Tuning a nanobody against a DUF3592 domain-containing protein

The starting design is a nanobody (VHH) that sits across a loop and the neighbouring strands of its target, a DUF3592 domain-containing protein from Sphingomonadales. All structures and binding effects here come from computation, and none has been measured.

Target sequence: MMKLSKAWMPAFALAIGAVAAPAVAHHSFAMFDRSEEKTITGVVGKFAWTNPHVMIDMSVKDKQGNSARYRIESASVNILMREGWRVGAIKSGDRITVVYNPLKDGRRGGLLVKVRLADGTVLNG

Starting nanobody: QVQLVESGGGLVQAGGSLRLSCAASESISSFYAMGWFRQAPGPEREFVATIQLSDDFTYYRNSVKGRFTISRDNAKNTVYLQMNNMKPEDTAVYYCAALDDQDGIGVRAYDYWGQGTQVTVSS

Predicted complex (target, then binder):
Amino acid sequence: MMKLSKAWMPAFALAIGAVAAPAVAHHSFAMFDRSEEKTITGVVGKFAWTNPHVMIDMSVKDKQGNSARYRIESASVNILMREGWRVGAIKSGDRITVVYNPLKDGRRGGLLVKVRLADGTVLNG
Amino acid sequence: QVQLVESGGGLVQAGGSLRLSCAASESISSFYAMGWFRQAPGPEREFVATIQLSDDFTYYRNSVKGRFTISRDNAKNTVYLQMNNMKPEDTAVYYCAALDDQDGIGVRAYDYWGQGTQVTVSS
Repeated sequence: MMKLSKAWMPAFALAIGAVAAPAVAHHSFAMFDRSEEKTITGVVGKFAWTNPHVMIDMSVKDKQGNSARYRIESASVNILMREGWRVGAIKSGDRITVVYNPLKDGRRGGLLVKVRLADGTVLNG
Repeated sequence: QVQLVESGGGLVQAGGSLRLSCAASESISSFYAMGWFRQAPGPEREFVATIQLSDDFTYYRNSVKGRFTISRDNAKNTVYLQMNNMKPEDTAVYYCAALDDQDGIGVRAYDYWGQGTQVTVSS
């Protein structure tokens, strides 16, 4: 007469309440209000064709004729090349119109949506 | 390493005023921007007020505009937040932040943060 005995399974209930902090997601696009678009027209000071982000520094005149510096972040070189950008698409001294998602903290600048060049060409960010 | 130290927090009745100070361990005239942020229980940290230090351009969260004023004193290496007509929803830990990006290009997060000061508005 063979008898099968069932193994005892101790139940270890370790409830680890991991509250996932969203800190990592904050840095990527968290600084920008992606629900709002603003438009500026001005003169390019610097254009940095670099990774991980292409950057535009431009001067915009207010109604009093005072210049204000705007800093615009865009995508990586590879992403922008797929959108039709090439090195030299924007040069210092070019007059451009930029549509961007503003910074939540109100600094002058934001995340590029698109740009219109002086010749009427439109490039998406 | 730049240190930012907030002071001036405390308990205030609704409708009252407080002035926060953020003392920097070095000259603030070299920073690109400084600002105030706040964190209440539950929600994430939110923007309150910013000053760009080259031209004193200021910007405010809509809910505090007209009630709060950001200012600076370069001689004291200090940025202030004057908070008037305070409301219970202004209750939070207030943080000072600074961006040392004077000759940079592009958009960056703030480099330095204070440890925060508690502000409590009783109804």

Numbering runs sequentially along each chain, not by an antibody scheme. Both chains have an Arg108, so target residues are labelled as such throughout, and all others are the binder's.

CDR2 and framework Phe47 lie along the target's loop from Lys104 to Arg108, where Asp55 forms a salt bridge with target Arg108. CDR3 reaches both that loop and the strands, with Tyr110 hydrogen bonding to target Asp105 and Asp101 pairing with target Arg71. Tyr32 in CDR1 also rests on target Arg71. Each mutant is built on the running best and compared with it.

1. Gln52 to Glu, in CDR2. The glutamine lies against target Arg107 and hydrogen bonds to the backbone of target Arg108. The interaction is predicted to gain strength over the starting design. Glu52 keeps both contacts and now also leans on target Arg108 and forms a salt bridge with it. The likely benefit is a complementary charge added with almost no change in shape. Glu52 is carried forward.

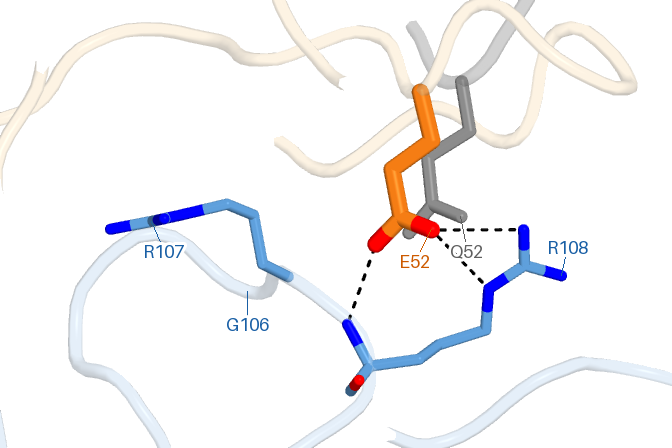
Gln52 to Glu beside target Gly106, Arg107 and Arg108, with the old side chain in gray, the new one in orange and target residues in blue. Throughout, dashed lines are the polar contacts of just the one model drawn; some don't hold up in repeat predictions, and the text doesn't count them.

2. Tyr32 to Ser, Ala109 to Tyr and Tyr110 to Asp. Tyr32 rests on target Arg71. In CDR3, Ala109 grazes target His26 and Met31, while Tyr110 hydrogen bonds to target Asp105 and lies against target Arg107. Predicted recognition of the target is far poorer than in the running best, and no reliable pose emerges. Two aromatic contacts are removed and an acid is placed near target Asp105, either of which could hurt, but the mutations cannot be separated.

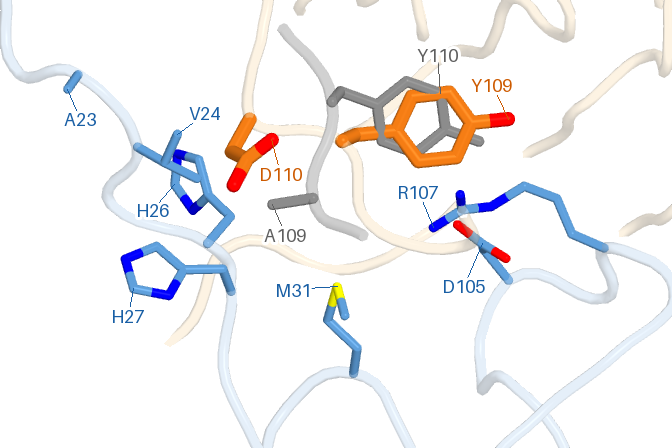
Ala109 to Tyr and Tyr110 to Asp, overlaid on the earlier pose, near target His26, Met31, Asp105 and Arg107.

3. Glu52 to Tyr and Phe57 to His, both in CDR2. Glu52 holds target Arg108 by a salt bridge and a hydrogen bond and touches target Arg107, while Phe57 sits against target Arg108. The modelled interaction is greatly weakened, with no dependable placement of the binder. Tyrosine cannot supply the salt bridge, and histidine offers the arginine a smaller, more polar ring, so both may contribute.

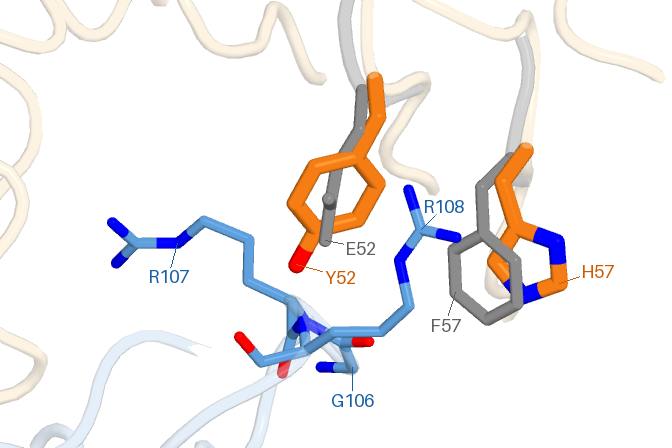
Glu52 to Tyr and Phe57 to His, overlaid on the earlier pose, with target Gly106, Arg107 and Arg108.

4. Consider Leu99 to Arg, in CDR3, where the leucine only brushes target Arg107. Relative to the running best, predicted affinity is sharply lowered, and the binding pose is uncertain. So light a contact hardly explains the loss. Plausibly the new positive charge is repelled by target Arg107, or the longer side chain disturbs the base of CDR3.

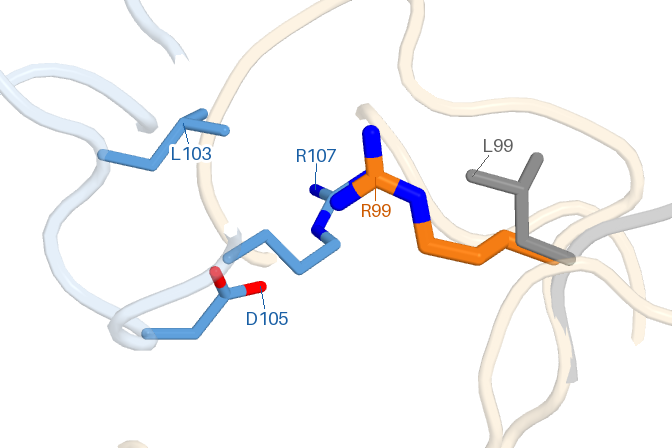
Leu99 to Arg, overlaid on the earlier pose, near target Leu103, Asp105 and Arg107.

5. Arg108 to Lys and Tyr110 to Glu. The binder's Arg108 makes a backbone hydrogen bond to target Arg107, and Tyr110 engages target Asp105 and Arg107. In silico, affinity declines steeply relative to the running best, and no trustworthy complex is found. Lysine keeps the charge and could in principle make the same backbone bond. Suspicion therefore falls on Glu110, which swaps a hydrogen bond donor for a like charge near target Asp105, though neither mutation is tested alone.

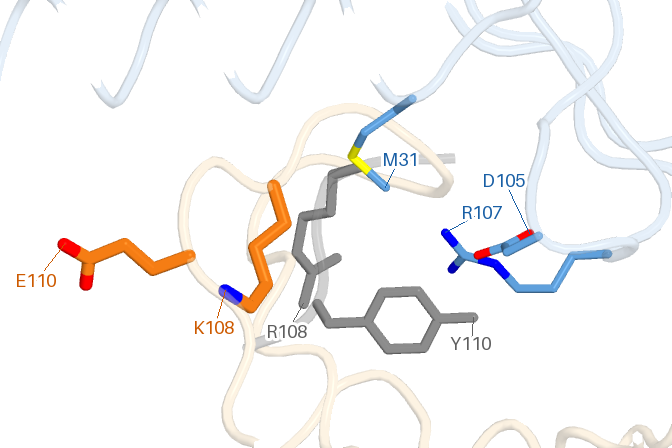
Arg108 to Lys and Tyr110 to Glu, with target Met31, Asp105 and Arg107.

6. Phe57 to Val, Tyr59 to Glu and Ala109 to Pro. Phe57 contacts target Arg108, Tyr59 covers target Asp105 and Gly106, and Ala109 lightly meets target His26 and Met31. Where these mutations are made, predicted affinity slips a long way. The binder shifts, with Val57 still on target Arg108, Glu59 retaining only target Gly106, and Pro109 against target Met31. Framework Phe37 and Phe47 pick up contacts with target Asp105 and Gly106 respectively, but Thr50 and Tyr110 both lose their hydrogen bonds to target Asp105. The added contacts apparently cannot replace that polar anchoring.

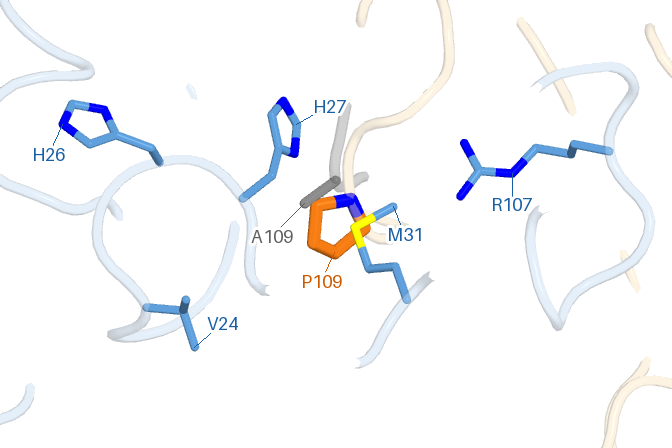
Ala109 to Pro, with target Val24, His26, His27, Met31 and Arg107.

7. Glu52 to Tyr and Tyr59 to Asn. Glu52 engages target Arg107 and Arg108, and Tyr59 lies over target Asp105 and Gly106. The interaction is computed to lose much of its strength against the running best, leaving no credible pose. This pair removes a salt bridge and a broad ring from the same target loop, which probably loosens the hold of CDR2. Tyr52 again has a companion mutation, so its own share is unknown.

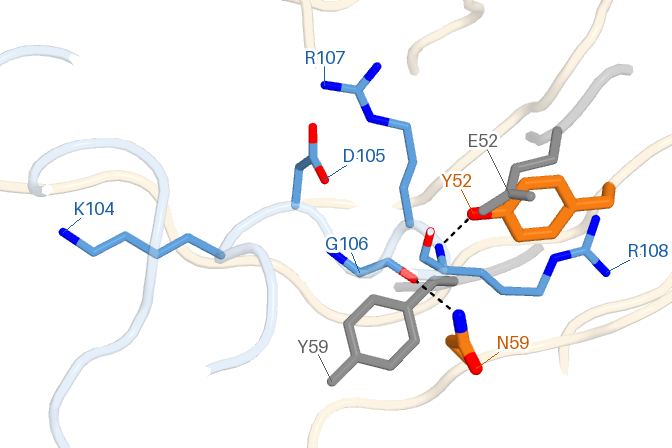
Glu52 to Tyr and Tyr59 to Asn beside the target loop from Lys104 to Arg108.

8. Tyr32 to Gln, Asp101 to Glu and Tyr110 to Asp. Tyr32 rests on target Arg71, Asp101 forms a salt bridge with it, and Tyr110 contacts target Asp105 and Arg107. Recognition is predicted to be much poorer than in the running best, and the binder cannot be placed with confidence. Glu101 preserves the charge, so the two lost tyrosines are the more obvious suspects, although the extra length at 101 could matter too.

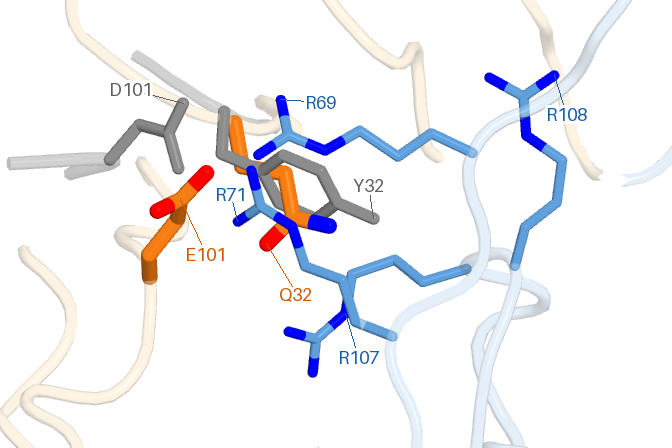
Tyr32 to Gln and Asp101 to Glu, overlaid on the earlier pose, with target Arg69, Arg71, Arg107 and Arg108.

9. Arg108 to Asp, Ala109 to Leu and Tyr110 to Gln. Arg108 bonds through its backbone to target Arg107, Ala109 skims target His26 and Met31, and Tyr110 contacts target Asp105 and Arg107. The modelled interaction is heavily weakened. In a shifted pose, Asp108 meets target His26 and Met31, Leu109 lies on target Arg107, and Gln110 hydrogen bonds to the backbone of target His26. Asp101 gains a salt bridge with target Arg69, and Val107 a backbone bond to target Arg107. These new contacts seem a poor trade for the link between Tyr110 and target Asp105.

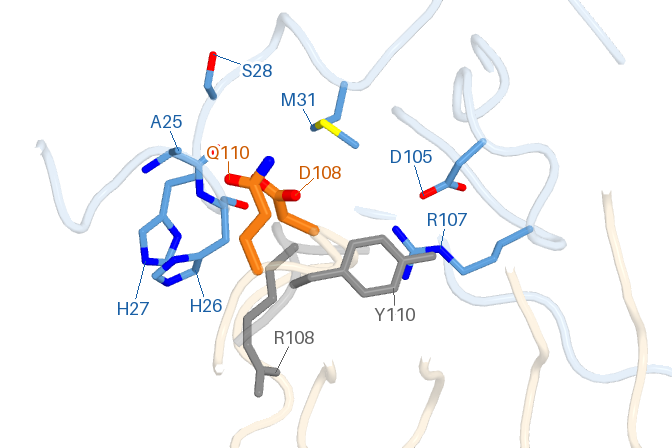
Arg108 to Asp and Tyr110 to Gln, with target His26, Met31, Asp105 and Arg107.

10. Consider Tyr32 to His, Thr50 to Asp and Leu99 to Arg. Tyr32 touches target Arg71, Thr50 in CDR2 sits against target Asp105 and hydrogen bonds to its backbone, and Leu99 grazes target Arg107. Predicted affinity is greatly lowered, and no pose can be trusted. Arg99 causes a large drop by itself in mutant 4, so little can be learned about the other two, though Asp50 would put one acid beside another.

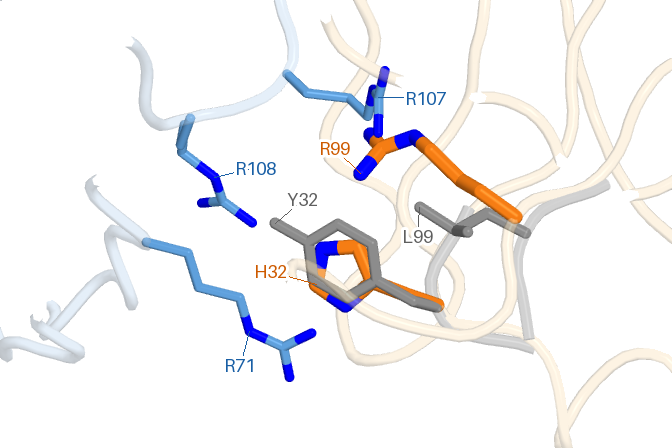
Tyr32 to His and Leu99 to Arg, overlaid on the earlier pose, with target Arg71, Arg107 and Arg108.

11. Tyr32 to His, Ile105 to Thr and Tyr110 to Asn. Tyr32 contacts target Arg71, Ile105 in CDR3 sits against target Met55, and Tyr110 engages target Asp105 and Arg107. In silico, affinity falls far below the running best, with the pose unresolved. All three side chains become smaller and more polar, which likely costs buried surface. No acid is introduced, so charge repulsion cannot account for every loss involving position 110.

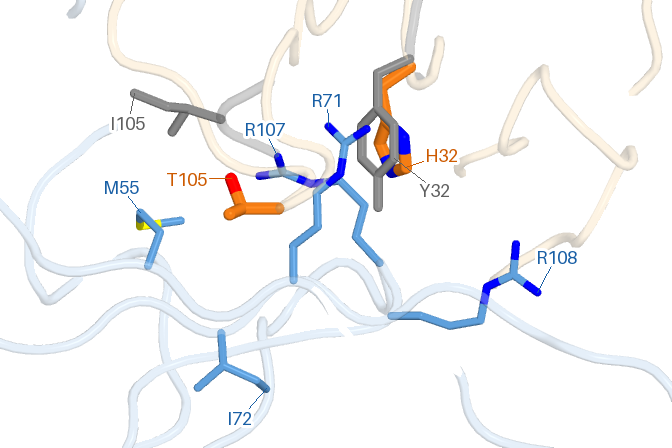
Tyr32 to His and Ile105 to Thr, overlaid on the earlier pose, with target Met55, Arg71 and Arg107.

12. Gly106 to Asp, in CDR3. In the running best, this glycine makes a backbone hydrogen bond to target Arg107. With the mutation, predicted affinity slips. Asp106 ends up close to the like charge of target Glu73, and the pose shifts. Val107 gains backbone bonds to target Glu73 and Arg107, while the binder's Arg108 loses its bond to target Arg107 and meets target Phe32. Repulsion is a likely cause, and the loop may also miss the flexibility of glycine.

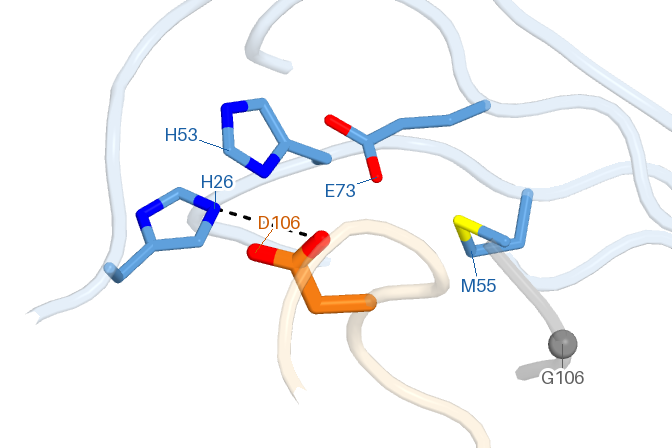
Gly106 to Asp, with the old binder overlaid on the new pose, near target His26, His53, Met55 and Glu73.

13. Glu52 to Asn. The glutamate touches target Arg107 and holds target Arg108 by both salt bridge and hydrogen bond. The interaction is predicted to lose a great deal of strength against the running best, and no firm pose is obtained. Charge is probably only part of the reason, since the neutral Gln52 of the starting design does make the hydrogen bond. Asparagine is one methylene shorter and may simply not reach.

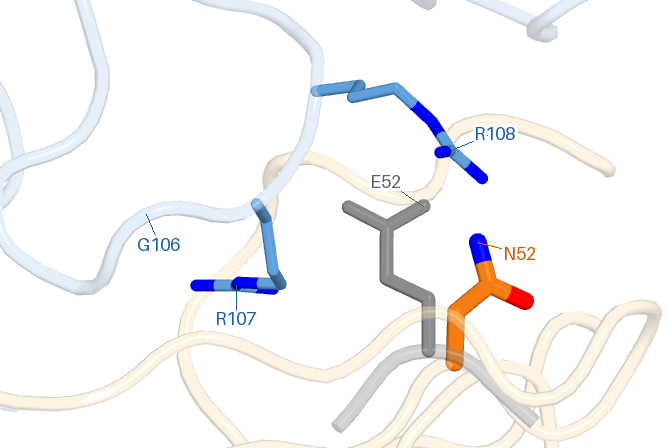
Glu52 to Asn, with target Gly106, Arg107 and Arg108.

14. Val107 to Thr and Arg108 to Phe, both in CDR3. Val107 nestles against target Arg71, Glu73 and Leu103, and Arg108 makes its backbone bond to target Arg107. Predicted recognition is improved over the running best. The pose shifts, and Phe108 keeps the backbone bond while settling among target Met31, Phe32, Arg71, Glu73, Leu103, Arg107 and Gly110. Thr107 bonds through its backbone to target Arg71, Tyr32 reaches target Arg69, and Tyr110 adds a hydrogen bond to target Arg107. The ring seems to fill this partly hydrophobic patch more fully than the valine did, but the gain belongs to the pair. Both are carried forward.

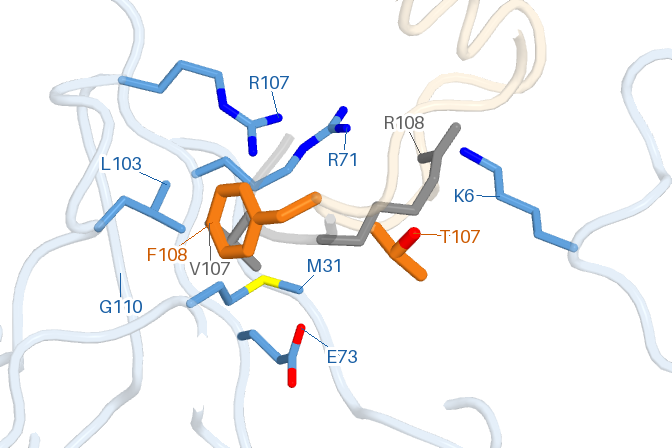
Val107 to Thr and Arg108 to Phe, with target Met31, Arg71, Glu73, Leu103, Arg107 and Gly110.

15. Ala33 to Val, Asp101 to Trp and Ile105 to Tyr. Ala33 in CDR1 just reaches target Arg107, Asp101 pairs with target Arg71, and Ile105 by now lies on target Lys46 and Ala48. The modelled interaction is strengthened. Val33 sits against target Arg107 and Trp101 spans target Met55 and Arg71, while Tyr105 finds no consistent partner. As the pose adjusts, Tyr32 trades target Arg69 for Arg107, Tyr110 loses its hydrogen bond to target Arg107, and Asp103 comes near the like charge of target Asp57. Broader nonpolar contact, perhaps with a cation-pi interaction from the indole, may outweigh the lost salt bridge, though no mutation is isolated. All three are carried forward.

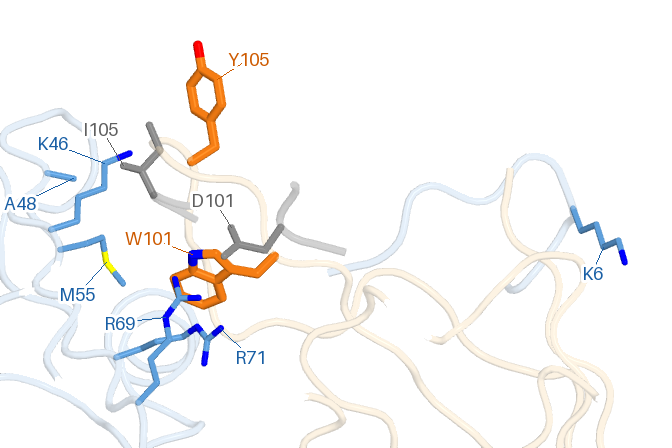
Asp101 to Trp and Ile105 to Tyr, with target Lys46, Ala48, Met55, Arg69 and Arg71.

16. Consider Gly104 to Ala and Gly106 to Asn, in CDR3. Gly104 grazes target Lys46 and Thr50, and Gly106 grazes target Met55. Relative to the running best, predicted affinity is lowered. The pose moves, Ala104 makes a backbone bond to target Arg71, and Asn106 lightly meets target Thr50, His53, Met55 and Arg71. Tyr105 gains target Lys46 and Arg71, and Phe108 gains target Met55, but Trp101 comes off target Met55 and Arg71 and Tyr32 leaves target Arg107. The glycines may allow the loop shape that seats the tryptophan.

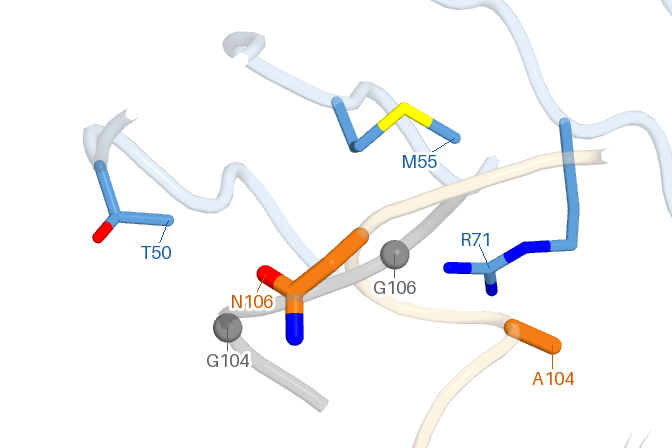
Gly104 to Ala and Gly106 to Asn, with the old binder overlaid on the new pose, near target Thr50, Met55 and Arg71.

The best design overall is mutant 15, which carries Val33, Glu52, Trp101, Tyr105, Thr107 and Phe108. It is predicted to bind far better than the starting design, and its interface is modelled with confidence.

Final nanobody: QVQLVESGGGLVQAGGSLRLSCAASESISSFYVMGWFRQAPGPEREFVATIELSDDFTYYRNSVKGRFTISRDNAKNTVYLQMNNMKPEDTAVYYCAALDWQDGYGTFAYDYWGQGTQVTVSS

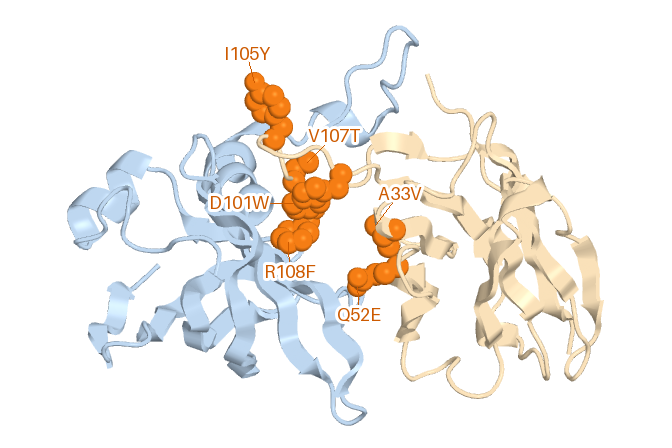
The whole final complex, with the target in pale blue, the binder in pale orange and side chains that differ from the start as orange spheres.

So what does this target want? The predictions favor a close hold on its loop from Asp105 to Arg108. Target Arg108 suits an acid with the reach of Glu52, supported by Asp55 and the ring of Phe57. Target Asp105 suits neutral hydrogen bond donors at Thr50 and Tyr110, with Phe47 and Tyr59 alongside. Around target Arg71 and Arg107, the predictions favor aromatic and nonpolar side chains: Tyr32, Val33, Trp101 reaching to target Met55, and Phe108 in the patch by target Met31, Phe32 and Leu103. Support for the last three comes from combined mutations.

The predictions disfavor arginine at 99, asparagine at 52 and an acid at 106 near target Glu73. Keeping Tyr32, Tyr110 and the glycines at 104 and 106 also looks prudent, since every mutant that replaces one has lower predicted affinity, although only Gly106 is changed on its own.